The target is a YqbH/XkdH family protein from Rhodococcus, possibly only one domain of it: MLLRHTCAVKRAVPVGTNGRKEKQQLYASVKSLFIPMPTRAEMENQFSPGTAYDVYFPSTADIKTGDQLVWDGDIFNVRAVRSYKVPRIAHKHVLATREAF
The binder is a minibinder of 87 residues, and its starting sequence is: QNFSFFDLLIEEVKKSKFGNDKSLLKFLEEQKKKKGEQFRIIFPDEFRAKVMAKFLVEQFKEAGSSSEEVKKGLKEYFDEAIEQNFQ

The predicted pose of the binder on its target:
């Protein structure tokens, strides 16, 4: 199976009626593939060395910019989502950066 | 760089039943000439290029696609990938 990883997804969602948002885990186990970004690509995107990842998801995965991904003990912030909707080969390509703890 | 995404994709196509379609293989060689440099930026390392090449062919196989559907779908994917990565 090419998407051999799994991650949790957290998102800021409205709570109550006053416009407040809280980060909540929306999905506990989403099929994915995490690949570290090469240093050259990191520099071109002005990311800190060793922090950026390309993450691939099935097209059915509900992933949005601003989400947090939890994988392998780390938290990743979703910076961009590219959806490829071509029939039969649809998928999502996500740019994410690992948080320092 | 010493690899090409299109060469990896062509290799995966040749391993599949779609490799019997010489028109598809010719189309992919033409796409390599036109888009090879852009895909060096999109897939900057061999591992992810190979994973994507395998993913694309496997998905068409699982969907029971014809060779013509593969050609059309790959053309759409190449155009979309370039548009999303260079705009």
């Amino acid at each position: 199976m090419l998407l051999r990883h799994t991650c949790a997804v957290k998102r800021a969602v409205p709570v109550g009626t006053n416009g407040r948002k809280e980060k909540q885990q929306l999905y506990a186990s989403v099929k994915s593939l995490f690949i570290p970004m090469p240093t050259r690509a990191e520099m071109e995107n002005q990311f800190s060395p060793g922090t950026a990842y390309d993450v691939y998801f099935p097209s059915t995965a509900d992933i949005k910019t601003g989400d947090q991904l939890v994988w392998d003990g780390d938290i990743f912030n979703v910076r961009a989502v590219r959806s490829y909707k071509v029939p039969r080969i649809a998928h999502k390509h996500v740019l994410a950066t690992r948080e320092a703890f | 760089q010493n690899f090409s995404f299109f060469d990896l994709l062509i290799e995966e196509v040749k391993k599949s039943k779609f490799g019997n379609d010489k028109s598809l293989l010719k189309f992919l060689e033409e796409q390599k000439k036109k888009k090879g440099e852009q895909f060096r930026i999109i897939f900057p390392d061999e591992f992810r290029a190979k994973v994507m090449a395998k993913f694309l062919v496997e998905q068409f196989k699982e969907a029971g696609s014809s060779s013509e559907e593969v050609k059309k779908g790959l053309k759409e994917y190449f155009d979309e990938a370039i548009e999303q990565n260079f705009q």

Where do the two meet? On the target, the site combines strand residues, among them Ile35, Asp54, Tyr56, Tyr84, His91 and His93, with the loop residues Leu2, Pro38 and Val86 through Ala90. The binder covers it mainly with its third and fourth helices. In the starting design, binder Arg48 pairs with target Asp54, Met52 and Phe55 lie against His91, and Leu56, Gln59 and Phe60 cover Ile89. On the fourth helix, Glu69 pairs with Arg88, while Tyr77, Glu80 and Ala81 sit against Tyr84.

Structures and outcomes alike are computed here, and no one has measured whether any of these designs binds. Each candidate carries one substitution and is compared with the reference, the best design so far.

What's the predicted binding verdict on p.Arg48Lys, in the third helix? Indifferent: no real change is expected, and the reference stays as it is. Arg48 forms a salt bridge with target Asp54 and lies against it. Lys48 keeps both contacts and also reaches Tyr56. The likely reason for the tie is that either side chain brings the positive charge that Asp54 can pair with.

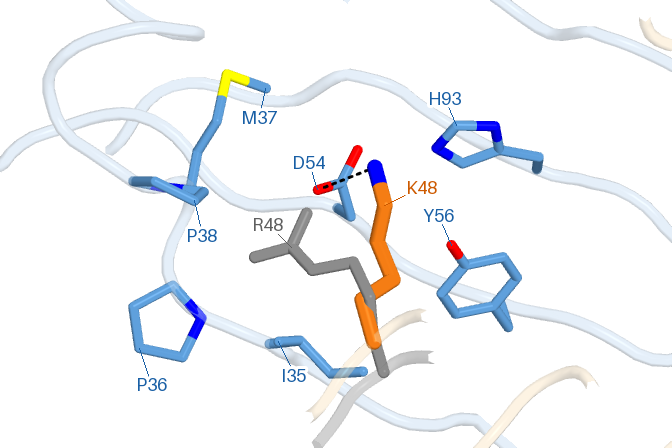
p.Arg48Lys in close-up, with the old side chain in gray, the new one in orange and target residues including Asp54 and Tyr56 in blue. Dashes in these pictures mark polar contacts in a single prediction; only those that persist from model to model count as bonds in the text.

Does p.Glu69Trp, in the fourth helix, improve predicted binding, or is it a liability? It's a liability: the candidate is modelled as the weaker binder, so Glu69 remains. That glutamate makes a salt bridge with target Arg88. For Trp69 the model offers no placement that can be trusted, so no new contact can be described. Tryptophan has no charge to offer Arg88, which may be much of the problem.

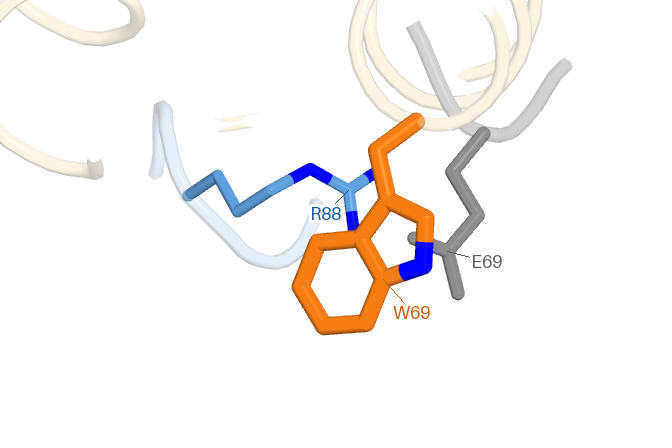
p.Glu69Trp in close-up, with target residue Arg88.

Does a smaller aromatic at the same place, p.Glu69Phe, reduce the binder's predicted affinity for the target? Yes, it reduces it, and the reference is again unchanged. The contact at stake is the same salt bridge between Glu69 and target Arg88, and the position of Phe69 is likewise too uncertain to interpret. Phenylalanine is also uncharged, so the loss of charge pairing fits both results at this position.

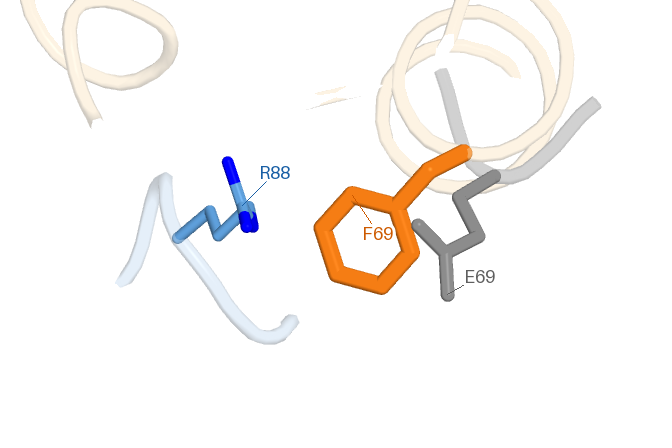
p.Glu69Phe in close-up, with target residue Arg88.

Claim: the p.Arg48Trp candidate and the reference are expected to bind the target about equally. True or false? False; the variant is predicted to bind far worse, and Arg48 stays. Arginine holds target Asp54 through a salt bridge, whereas Trp48 has no reliably modelled pose. Lysine, which keeps the positive charge, is tolerated here; bulky, uncharged tryptophan is not. That contrast suggests that charge matters at this position, though size may contribute.

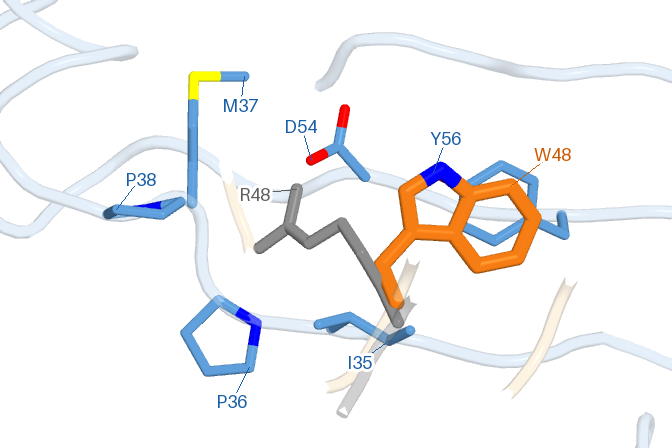
p.Arg48Trp in close-up, with target residues including Asp54, Tyr56 and Pro38.

Is the interaction with the target likely to be reinforced by p.Met52Trp, one helical turn further along? No, it is likely undermined, by the model's estimate, and methionine is kept. Met52 lies against target Tyr56 and His91. Where Trp52 would settle is unclear, so the contacts cannot explain the result. One possibility is that the larger, more rigid ring system fits poorly in the space that methionine occupies.

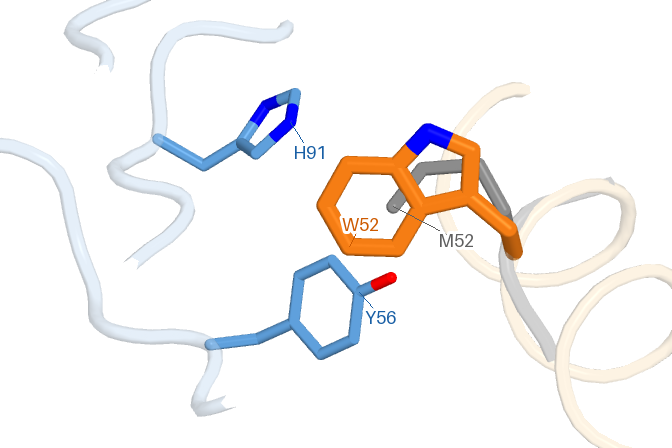
p.Met52Trp in close-up, laid onto the earlier design's pose, with target residues Tyr56 and His91.

What's the predicted binding verdict on p.Gln59Met, further down the third helix? Favorable: stronger binding is expected, and Met59 enters the reference. Gln59 touches only target Ile89; Met59 keeps that contact and adds His91. Nearby, binder Phe55 also comes to rest against Tyr56. Methionine is less polar than glutamine, which probably suits a neighbor like isoleucine better.

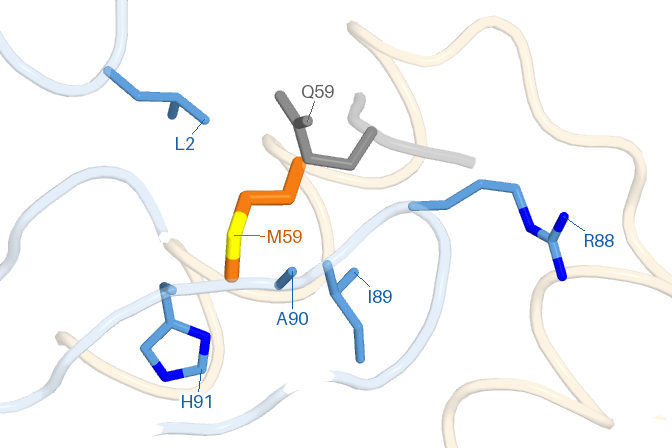
p.Gln59Met in close-up, with target residues including Ile89, His91 and Leu2.

Does p.Asn85His, near the end of the fourth helix, improve predicted binding, or is it a liability? Neither; it's computed to be neutral, and Asn85 stays. In the current reference, Asn85 hydrogen-bonds to target Arg82. His85 preserves that bond and also lies against the arginine. Both side chains are polar and able to hydrogen-bond, so the exchange seems to alter little that matters.

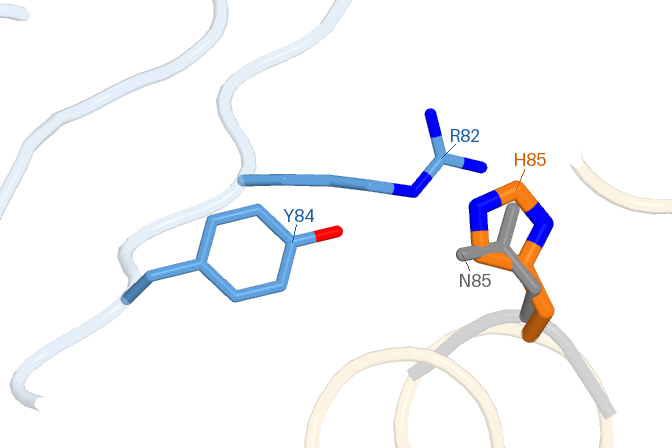
p.Asn85His in close-up, with target residues Arg82 and Tyr84.

Does p.Phe55Tyr, in the third helix, reduce the binder's predicted affinity for the target? No, it leaves it about as it is, and the reference keeps phenylalanine. Phe55 touches target Leu2, Leu3, Tyr56 and His91, while Tyr55 retains only Leu3 and His91. The shorter contact list might suggest a penalty, but none is predicted. The aromatic ring common to both residues may be what counts most.

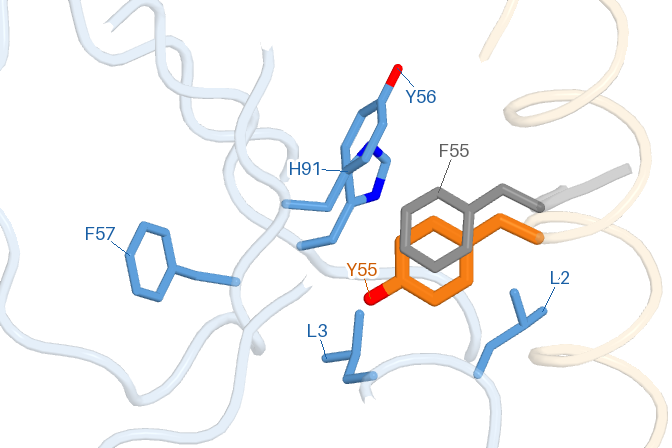
p.Phe55Tyr in close-up, with target residues including Leu2, Leu3, Tyr56 and His91.

Claim: the p.Glu80Gln candidate and the reference are expected to bind the target about equally. True or false? False; the variant is predicted to bind better, and Gln80 joins Met59 in the reference. Glu80 lies against target Tyr84. Gln80 does too, and its side chain also hydrogen-bonds to the backbone of Lys85. Some contacts disappear elsewhere: Met52 with His91, Glu69 with Arg88, and Tyr77 with Ile89. The new hydrogen bond plausibly outweighs them.

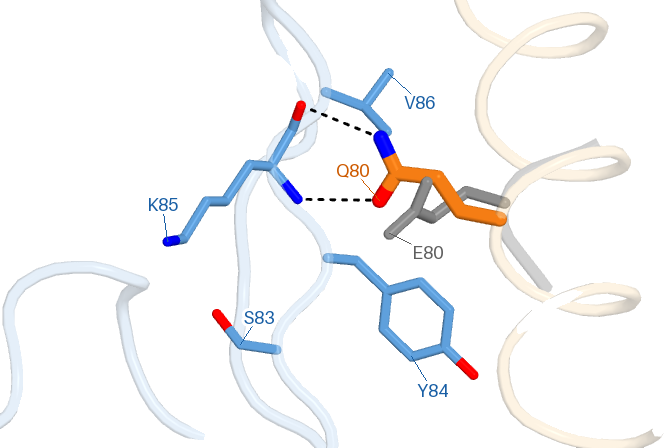
p.Glu80Gln in close-up, with target residues Ser83, Tyr84, Lys85 and Val86.

Is the interaction with the target likely to be reinforced by p.Met52Lys? Yes, likely reinforced, and by a large predicted margin, so Lys52 is carried forward. In the reference, Met52 touches only target Tyr56. Lys52 keeps that contact, also lies against His93, and hydrogen-bonds to both His91 and His93. Around it, binder Val51 gains Tyr56 and Leu56 gains Ile89, Asp45 moves from Pro38 to Ala41, and two other packing contacts are lost. A polar, flexible side chain seems well suited to the two histidines.

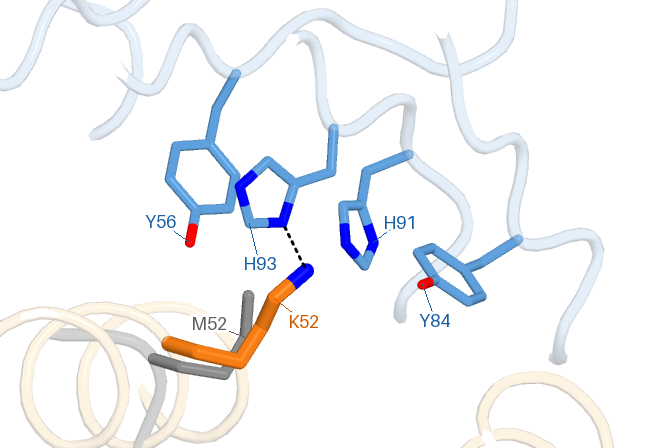
p.Met52Lys in close-up, with target residues Tyr56, Tyr84, His91 and His93.

What's the predicted binding verdict on p.Tyr77Val, in the fourth helix? Unfavorable: weaker binding is expected, and tyrosine stays. Tyr77 lies against target Tyr84. Val77 still touches it and adds Val86, and several neighbors gain contacts too, although binder Leu56 loses Ile89 and Gln80 loses Val86. The list of contacts therefore doesn't settle the matter. Valine is smaller and has no aromatic ring, so it may simply cover Tyr84 less well.

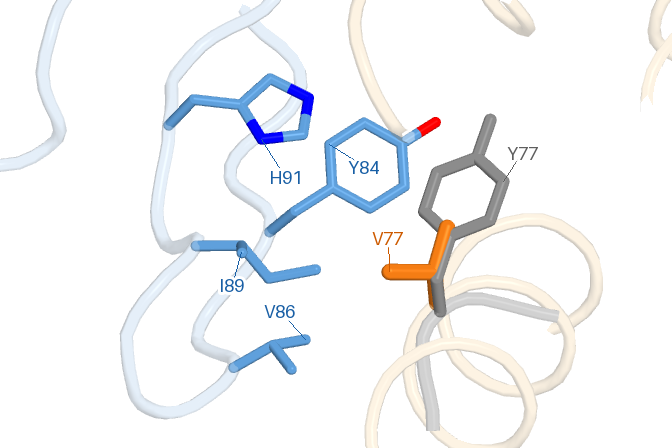
p.Tyr77Val in close-up, with target residues Tyr84, Val86, Ile89 and His91.

Does p.Gly73Ile, also in the fourth helix, improve predicted binding, or is it a liability? It's a liability by the model's reckoning, and glycine remains. Gly73 makes only marginal contact with target Val86, Pro87 and Ile89. Ile73 sits firmly against Arg88 and Ile89, yet binder Leu56 loses Ile89, Phe60 loses Arg88, and Glu62 loses its hydrogen bond to the backbone of Leu2. The added bulk probably disturbs neighbors that were already well placed.

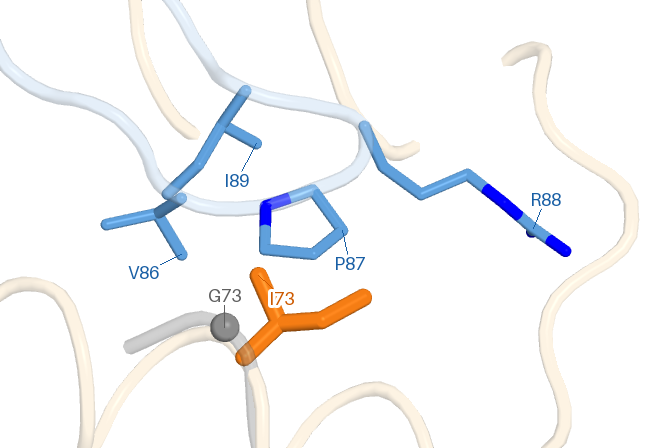
p.Gly73Ile in close-up, with target residues Val86, Pro87, Arg88 and Ile89.

Does p.Met59Tyr, at a position already changed once, reduce the binder's predicted affinity for the target? No, it leaves it about the same, and Met59 stays. Methionine touches target Leu2, Ile89 and His91. Tyr59 keeps the first two, gives up His91, and gains a side-chain hydrogen bond to the backbone of Ala90. Binder Phe55 and Leu56 each lose a contact. These gains and losses may roughly cancel.

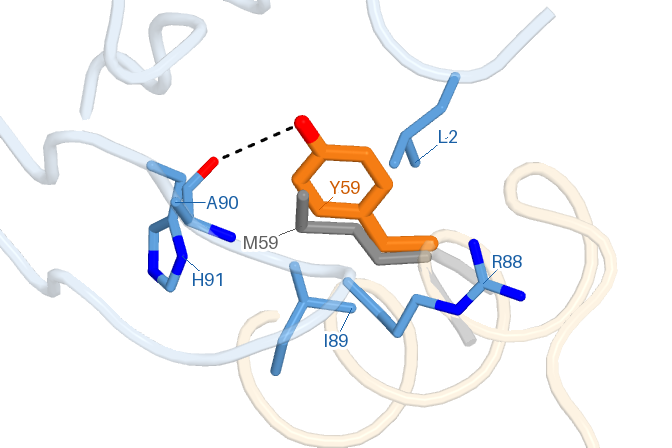
p.Met59Tyr in close-up, with target residues including Leu2, Ile89, Ala90 and His91.

Claim: the p.Phe60Tyr candidate and the reference are expected to bind the target about equally. True or false? True, about equally by prediction, so Phe60 is retained. Both side chains lie against target Arg88 and Ile89. With tyrosine in place, binder Glu76 loses Pro87 and Gln80 loses Val86, at no evident cost. Since the aromatic ring is preserved, the small change in polarity appears to matter little.

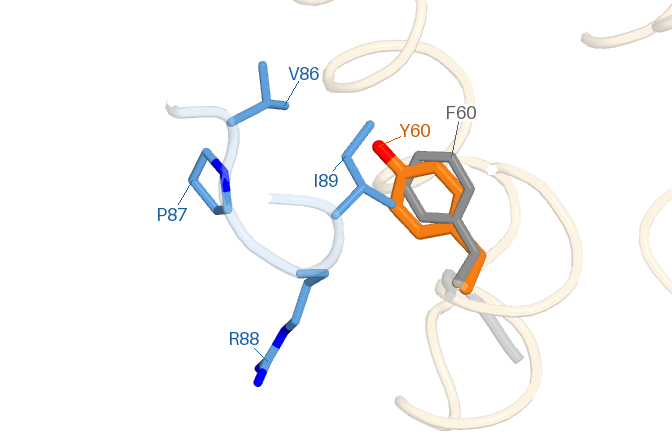
p.Phe60Tyr in close-up, with target residues Val86, Pro87, Arg88 and Ile89.

Is the interaction with the target likely to be reinforced by p.Gln84His, toward the end of the fourth helix? No, it is likely left as is, according to the model, and glutamine stays. The side chain of Gln84 hydrogen-bonds to the backbone of target Ser83. His84 does the same and adds packing against Arg82 and Tyr84. The shared hydrogen bond may explain the similar result; the extra packing brings no visible benefit.

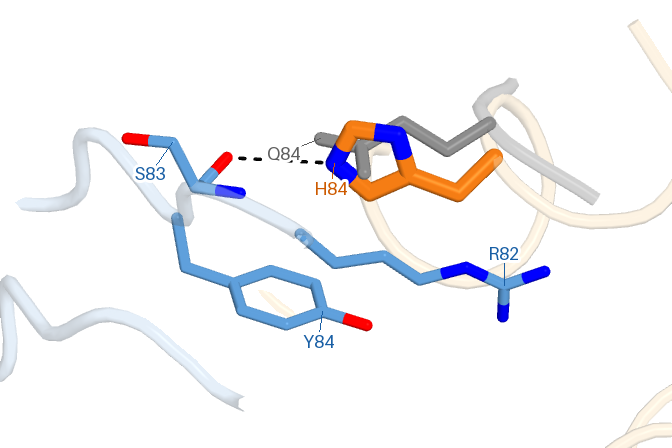
p.Gln84His in close-up, with target residues Arg82, Ser83 and Tyr84.

What's the predicted binding verdict on p.Lys52Glu? Unfavorable: far weaker binding is expected, and Lys52 holds its place. Lysine lies against target Tyr56 and His93 and hydrogen-bonds to His91 and His93. Glu52 hydrogen-bonds to Tyr56 and His91 but loses His93. Hydrogen bonds are thus present either way, and their number alone doesn't explain so large a drop. The reversal of charge is a plausible cause.

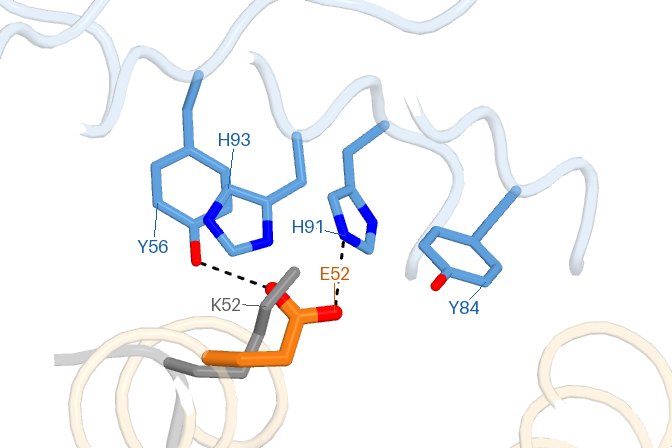
p.Lys52Glu in close-up, with target residues Tyr56, Tyr84, His91 and His93.

The reference left standing is the overall best, predicted to be far better than the starting design. It carries p.Gln59Met/p.Glu80Gln/p.Met52Lys: QNFSFFDLLIEEVKKSKFGNDKSLLKFLEEQKKKKGEQFRIIFPDEFRAKVKAKFLVEMFKEAGSSSEEVKKGLKEYFDQAIEQNFQ

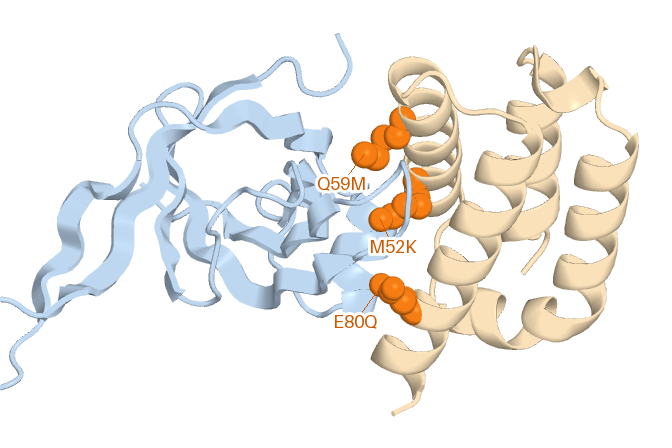
The whole final complex, with the target in pale blue, the binder in pale orange and the side chains that differ from the start shown as orange spheres.

So what does this target want from a binder? The predictions favor charge where it can be paired: a positive side chain at binder position 48 for target Asp54, and glutamate at 69 for Arg88. Uncharged aromatics fare worse at both places.

Position 52, facing Tyr56, His91 and His93, carries the largest predicted gain. Lysine is favored over methionine there, while tryptophan and glutamate are best avoided. Position 59, beside Ile89, does better with methionine than with glutamine, and tyrosine serves about as well as methionine. At 80, neutral glutamine is preferred to glutamate, perhaps because of its hydrogen bond to the backbone of Lys85.

Aromatic rings suit positions 55 and 60, where phenylalanine and tyrosine are predicted to be interchangeable. Tyrosine is worth keeping at 77 against Tyr84, since valine is the weaker choice. Positions 84 and 85 accept either their original polar residue or histidine. At 73, glycine is preferred to isoleucine, a reminder that filling space near Arg88 and Ile89 can cost contacts elsewhere. More contacts do not always mean a better prediction, and every one of these preferences still awaits a measurement.